Designing a nanobody against a putative integrase-resolvase

The target is a putative site-specific integrase-resolvase from Paracoccaceae: MNAPEYRPPPHDANADPLLSDWMDRQELAETLGISVETLRRWQAQGIGPPLAKLGRRVLYRREAVRQWMVTREMGWGESQ

The starting nanobody, numbered sequentially along its chain: EVQLVESGGGLVQAGGSLRLSCVASGITVEDDILAWYRQPPGNERDWVATIFRGWIRYADSVKGRFTVSRDNAKNTLYLQMNSLEPEDTATYYCWDLVNAIWGQGTLVTVSS

The two are predicted to dock like this:
């Protein structure tokens, strides 16, 4: 288990240098301002950000989330 | 190489306003998912707001009082804070989701 960073990172509790480009569902939901249940619903509907399973964990690659958001930009509204 | 530098914090009376700035280098603020977080003294950090192009979201505790915006020409993210309350006292951090990087923070103290 790698030592945590000394910076106050929002979601670095599971930091592994090999997985630094990935975030779990909790971190993504918080940062996007949506619920974990919304992400689960999107996954079940096949419309959410790309994800990978590593064992039993669901992980999202940070750059893939950004690219997914770009493809959906036309469907965004205002701040809600 | 990615660097975020916050500024604009200070001491303000309850009911007052402040605008925080986050100047970015090594990224383009329009092309990255950027957020404001805050860490009250002695507590865990809290998410405040996120902006990526037209995607804008706020924590319920700040909705209607805080506005996030960006100036692409200056590569700068802003947080306009109005109707400040003592509970808004915290160190405010700018955060880049893609690179998992934040700055050193800027302290906001709201006195009653």

All structures and outcomes here are computed rather than measured, so real binding may differ.

1. The first mutant changes arginine 57 to asparagine in the binder's CDR2, and its predicted binding is about the same. Arginine rests against the target's Leu32 and Gly33, whereas asparagine hydrogen-bonds to their backbone. The nanobody shifts, however, and its Trp55 loses both a hydrogen bond to the backbone of target Leu32 and contact with target Ile34. Gains and losses may cancel, and the starting design remains the parent.

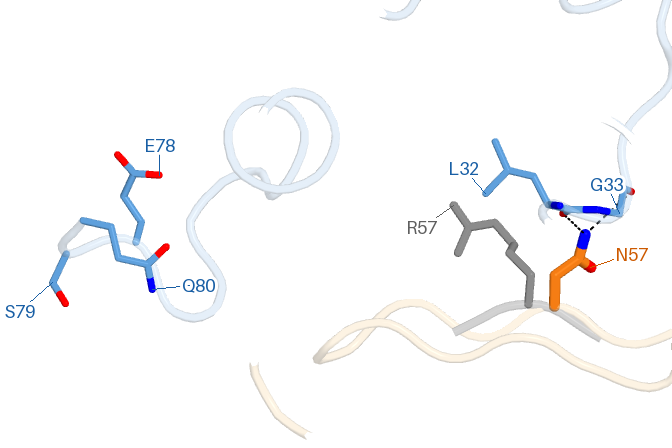
Arginine 57 to asparagine near target Leu32 and Gly33, with the old side chain in gray, the new one in orange and target residues in blue. Throughout, dashed lines are the polar contacts of just the one model drawn; a bond that most other predictions lack is treated as absent in the text.

2. Changing alanine 100 to glutamate in CDR3 is computed to be unfavorable. Glutamate keeps alanine's contact with target Arg62 and adds a salt bridge to it, but also brings a negative charge close to the target's Asp12 and Glu27. That repulsion probably outweighs both the salt bridge and a new contact between binder Trp95 and target Thr31.

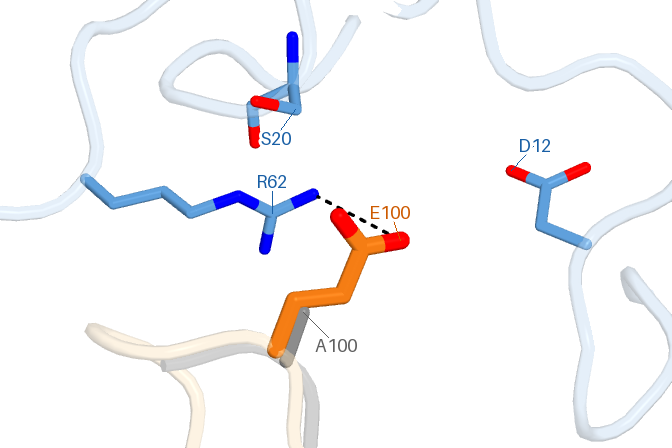
Alanine 100 to glutamate, with target Asp12, Ser20 and Arg62.

3. With leucine 97 to isoleucine, also in CDR3, the nanobody is predicted to bind more weakly. Both residues touch target Met23 and Thr31 and hydrogen-bond through their backbone to target Arg62, but only leucine also packs against that arginine. Branching closer to the backbone may make isoleucine a poorer fit.

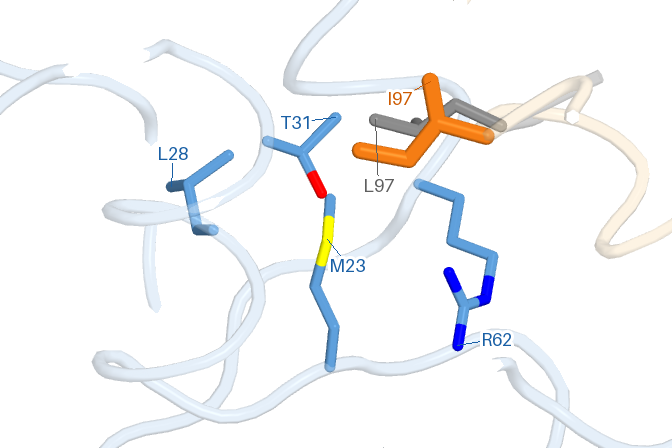
Leucine 97 to isoleucine, with target Met23, Thr31 and Arg62.

4. Isoleucine 33 to tyrosine, in CDR1, is far inferior by the score. In the parent, isoleucine sits against Arg66 and Met69 on a target helix, while the mutant cannot be placed on the target with confidence. A plausible reading is that this space takes a compact hydrophobic side chain but has no room for an aromatic ring.

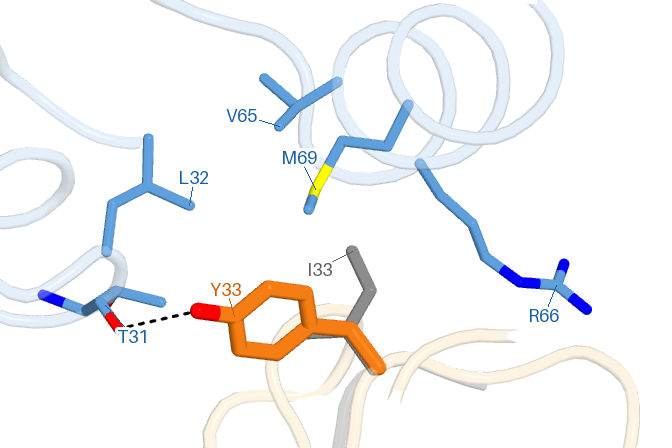
Isoleucine 33 to tyrosine, with target Val65, Arg66 and Met69.

5. The mutant carrying arginine 57 to leucine in CDR2 is predicted to bind much more weakly. Arginine lies along target Leu32 and Gly33, but no reliable arrangement emerges with leucine. Since asparagine is tolerated here, the exposed backbone at the end of this target helix may need a strongly polar neighbor.

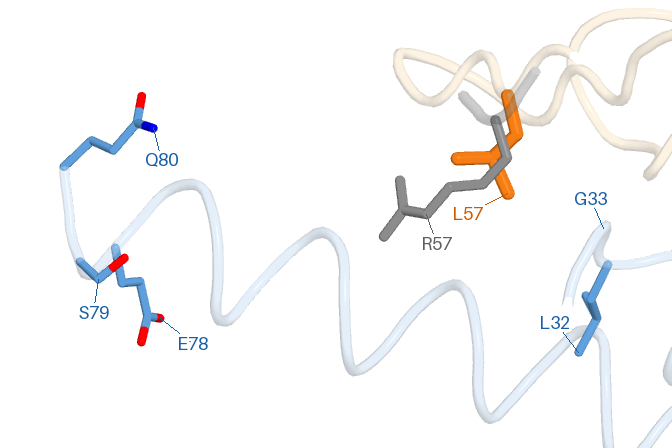
Arginine 57 to leucine, with target Leu32 and Gly33.

6. Together, isoleucine 33 to tryptophan in CDR1 and threonine 50 to leucine in CDR2 are computed to be highly unfavorable, and the binder's position becomes uncertain. Tryptophan adds bulk where isoleucine meets target Arg66 and Met69, and leucine lacks the hydroxyl with which threonine can bond to the backbone of target Thr31. Either substitution could be responsible.

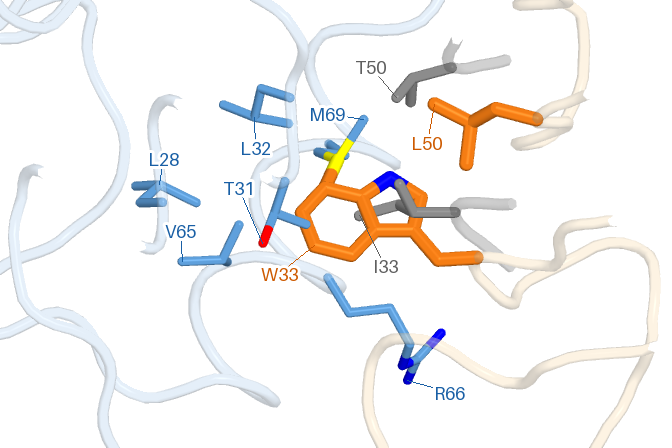
Isoleucine 33 to tryptophan and threonine 50 to leucine, with target Thr31, Arg66 and Met69.

7. Changing arginine 57 to tyrosine gives much weaker predicted binding. The parent's contacts with target Leu32 and Gly33 give way to a complex too uncertain to interpret. Despite its hydroxyl, tyrosine is mostly a rigid, nonpolar ring, so this fits a preference for the more polar arginine or asparagine.

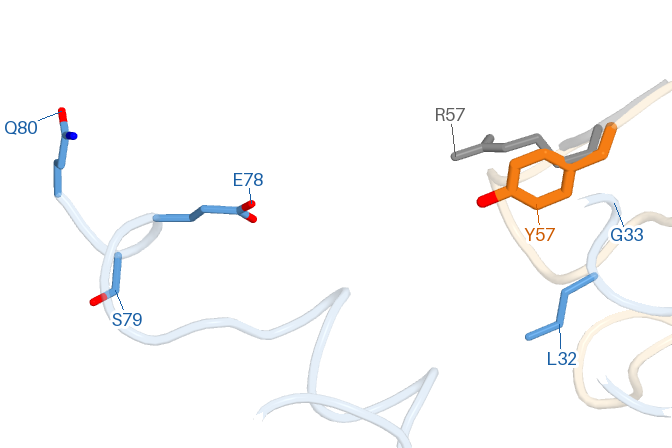
Arginine 57 to tyrosine, with target Leu32 and Gly33.

8. This mutant combines phenylalanine 52 to methionine in CDR2 with alanine 100 to tyrosine in CDR3, and it is far inferior by the score. In the parent, phenylalanine covers target Arg66, Met69 and Val70, and alanine touches target Arg62. Losing a flat ring at one site or adding one at the other could spoil the fit, but there is no dependable structure to show which.

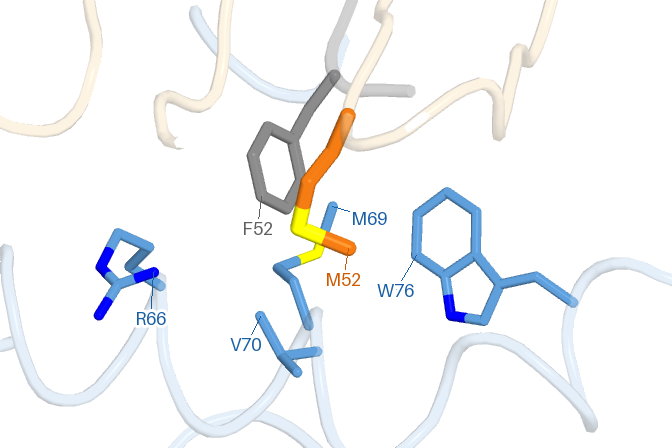
Phenylalanine 52 to methionine, with target Arg66, Met69 and Val70.

9. Pairing threonine 50 to arginine with tyrosine 58 to phenylalanine, both in CDR2, is computed to be unfavorable. Threonine nestles against target Thr31 and bonds to its backbone, while tyrosine has no consistent contact with the target. Crowding by the long arginine is a reasonable suspicion, but the mutant's placement is unresolved and neither substitution is tested alone.

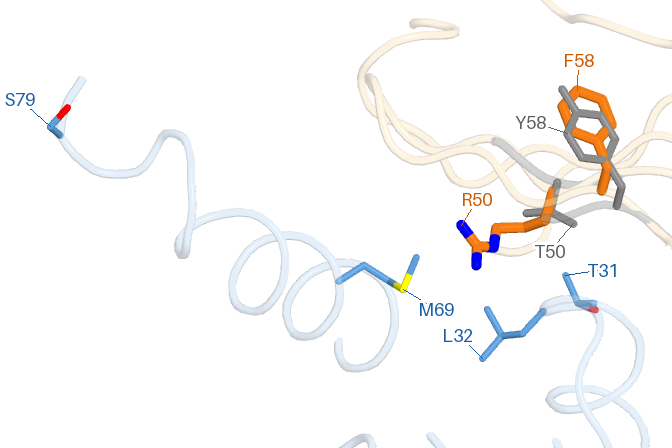
Threonine 50 to arginine and tyrosine 58 to phenylalanine, with target Thr31, Leu32 and Met69.

10. With alanine 100 to arginine in CDR3, the nanobody is predicted to bind more tightly. The longer side chain keeps the contact with target Arg62 and reaches Ser20 in a target loop. This apparently outweighs the like charge of Arg62 and the loss of binder Leu97's packing against it. Given the result with glutamate, a positive charge may also suit the target's nearby acidic residues. This mutant becomes the parent.

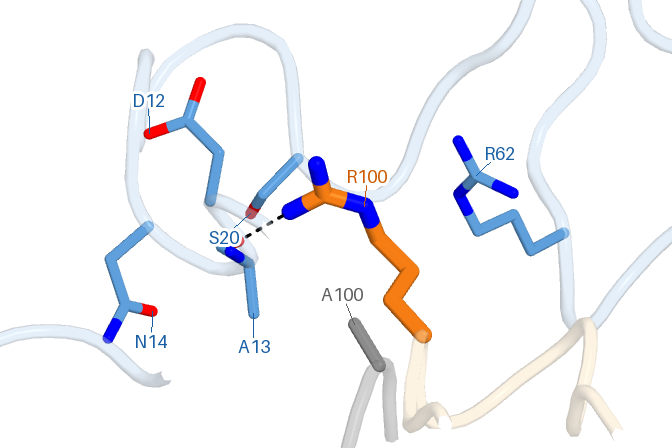
Alanine 100 to arginine, with target Asp12, Ser20 and Arg62.

11. Glycine 54 to serine, in CDR2, leaves the score essentially unchanged. Serine retains glycine's backbone hydrogen bond to target Glu73 and also bonds to it through its side chain, while binder Arg53 gains contact with target Val70. An exposed hydrogen bond may add little because water can serve the same partners. The parent stays as it is.

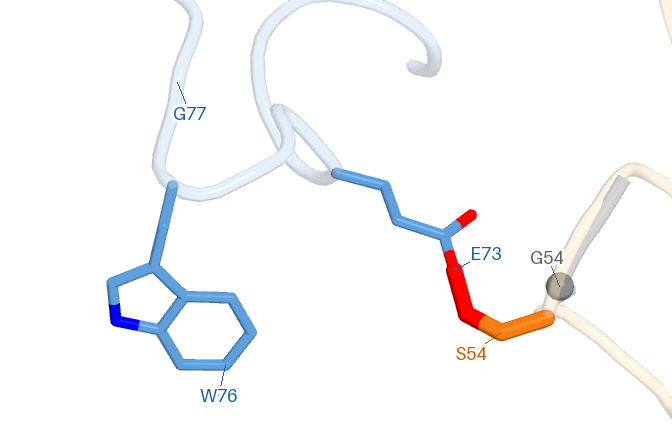
Glycine 54 to serine, with target Glu73, Trp76 and Gly77.

12. Combining glycine 54 to serine with leucine 97 to asparagine gives a mutant that is superior by the score. Serine bonds to target Glu73 through its side chain, in place of glycine's backbone bond. Asparagine stays against target Met23 but gives up leucine's contact with Thr31 and its backbone bond to Arg62. Elsewhere, binder Arg53 and Val98 gain contacts with target Val70 and Arg62 respectively, and binder Tyr37 loses its hydrogen bond to target Thr31. Serine alone makes no difference, so the gain likely comes from asparagine or the pairing, perhaps by letting CDR3 settle differently. Both substitutions are carried forward.

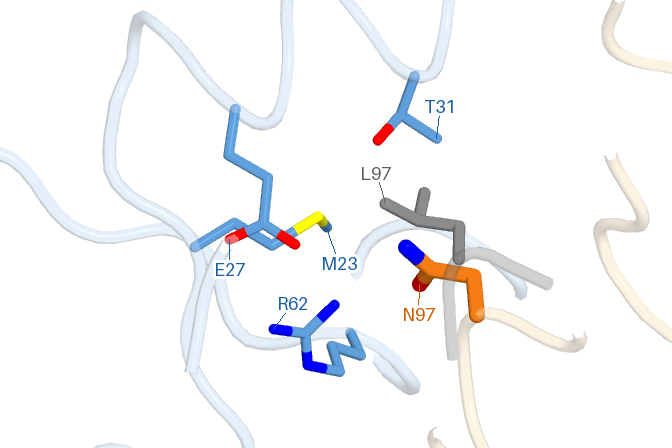
Leucine 97 to asparagine, with target Met23, Glu27, Thr31 and Arg62.

13. Tryptophan 55 to tyrosine in CDR2, made with arginine 100 to lysine in CDR3, is computed to be strongly unfavorable. Tyrosine preserves tryptophan's interactions with target Leu32 and Met69 but misses Ile34. In the current parent, Arg100 hydrogen-bonds to the side chain and backbone of target Ser20 and forms a salt bridge with target Asp21; lysine keeps only the packing against Ser20 and Arg62. The binder also moves, parting its Arg53 from target Glu73 and its Arg57 from target Leu32. Both seemingly conservative substitutions shed interactions, and their effects cannot be separated.

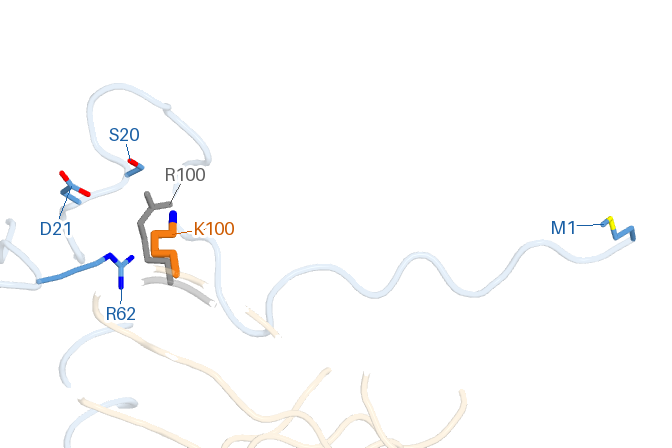
Arginine 100 to lysine, with target Ser20, Asp21 and Arg62.

14. A mutant with tryptophan 55 to isoleucine in CDR2 and valine 98 to aspartate in CDR3 is predicted to bind far more weakly. The parent's tryptophan spans target Leu32, Ile34 and Met69, and its valine leans on target Arg62 and Arg66. Aspartate might seem a good partner for those arginines, but both substitutions remove nonpolar surface. That may explain the result, though the mutant yields no trustworthy complex to check.

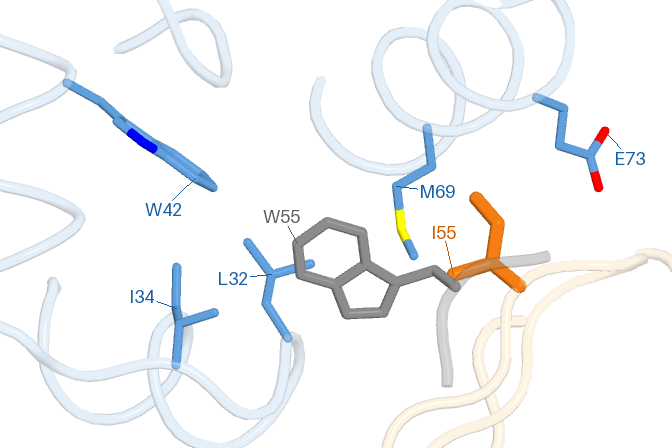
Tryptophan 55 to isoleucine, with target Leu32, Ile34 and Met69.

15. Changing aspartate 32 to glutamine in CDR1 is computed to be favorable. Either residue only grazes target Arg66, so direct contacts do not explain the gain. The differences appear in CDR3, where Asn97 acquires a hydrogen bond to target Arg62 and Val98 reaches target Glu63, suggesting an indirect effect. This mutant is the new parent.

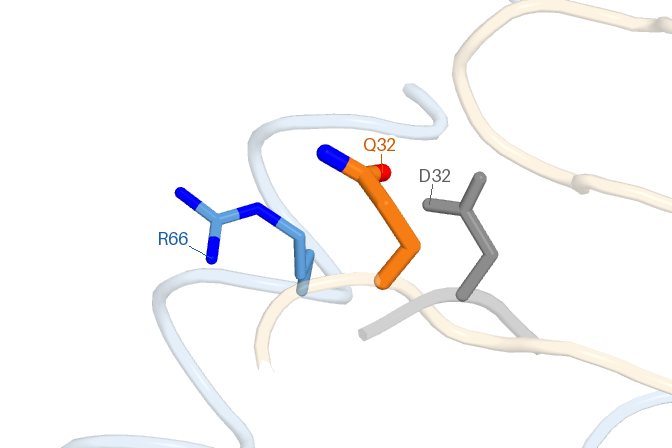
Aspartate 32 to glutamine, with target Arg66.

16. Phenylalanine 52 to tyrosine, in CDR2, is greatly inferior by the score. The ring still covers target Arg66, Met69 and Val70, and tyrosine even adds a hydrogen bond to Arg66. However, binder Asn97 loses its bond to target Arg62, and binder Val98 loses touch with target Glu63. Accommodating the hydroxyl may disturb CDR3, although these small changes hardly account for so large a drop.

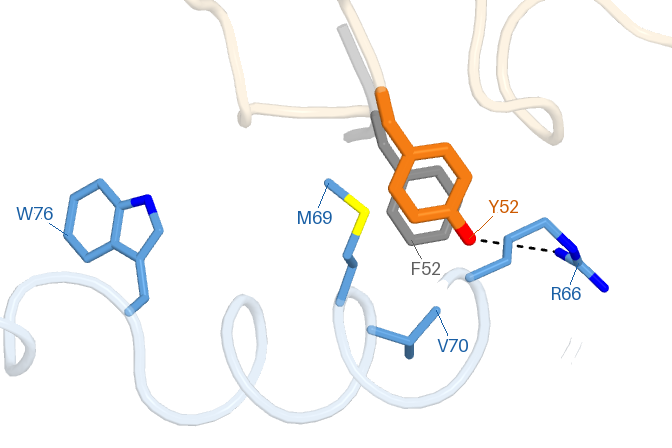
Phenylalanine 52 to tyrosine, with target Arg66, Met69 and Val70.

17. Making arginine 53 to glycine and tryptophan 55 to arginine together in CDR2 leads to far weaker predicted binding, with no well-defined placement on the target. Glycine removes a side chain that touches target Val70 and forms a salt bridge with Glu73. Arginine puts a charge where tryptophan meets the target's hydrophobic Leu32, Ile34 and Met69. Either could be costly, and the parent is retained.

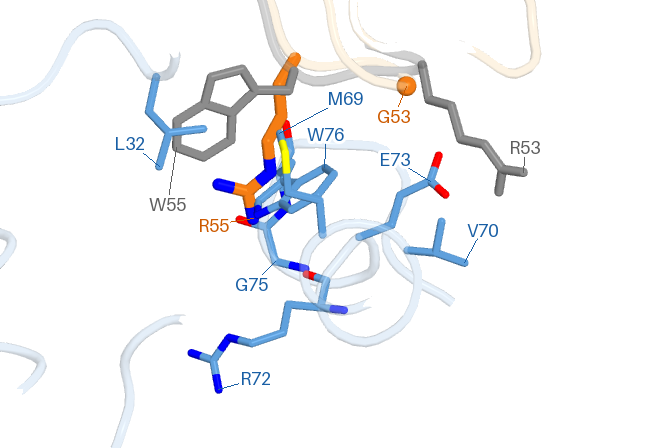
Tryptophan 55 to arginine and arginine 53 to glycine, laid onto the parent's pose, with target Leu32, Met69, Val70 and Glu73.

The best design overall is mutant 15: EVQLVESGGGLVQAGGSLRLSCVASGITVEDQILAWYRQPPGNERDWVATIFRSWIRYADSVKGRFTVSRDNAKNTLYLQMNSLEPEDTATYYCWDNVNRIWGQGTLVTVSS

It carries aspartate 32 to glutamine, glycine 54 to serine, leucine 97 to asparagine and alanine 100 to arginine. It is predicted to bind much more tightly than the starting nanobody, and its interface is modelled with confidence.

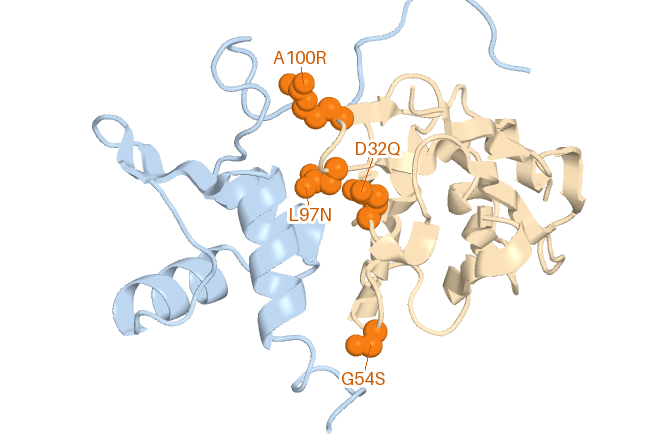
The final complex, with the target in pale blue, the binder in pale orange and side chains that differ from the start as orange spheres.

Against this target, the predictions favor a closely fitted hydrophobic core. Binder Ile33 and Phe52 cover the target helix bearing Arg66 and Met69, while binder Trp55 spans target Leu32, Ile34 and Met69. Around them, the binder's small Thr50 bonds to the backbone of target Thr31, its Arg53 pairs with target Glu73, and its position 57 does best with polar arginine or asparagine. Framework residues Tyr37, Arg45 and Trp47 also meet target Glu30, though no mutant tests them.

The computed gains lie outside that core. In the binder they favor arginine at 100, which reaches target Ser20 and Asp21; asparagine at 97 beside target Met23 and Arg62, tested only with serine at 54; and glutamine over aspartate at 32, apparently for indirect reasons.

The predictions argue against an aromatic ring at binder position 33, tyrosine at 52, leucine or tyrosine at 57, isoleucine at 97 and glutamate at 100. Replacing Thr50 or Trp55 also looks risky, although that evidence comes only from double mutants. A new hydrogen bond or salt bridge is not enough by itself: the favored designs add polar contacts while leaving the hydrophobic core intact.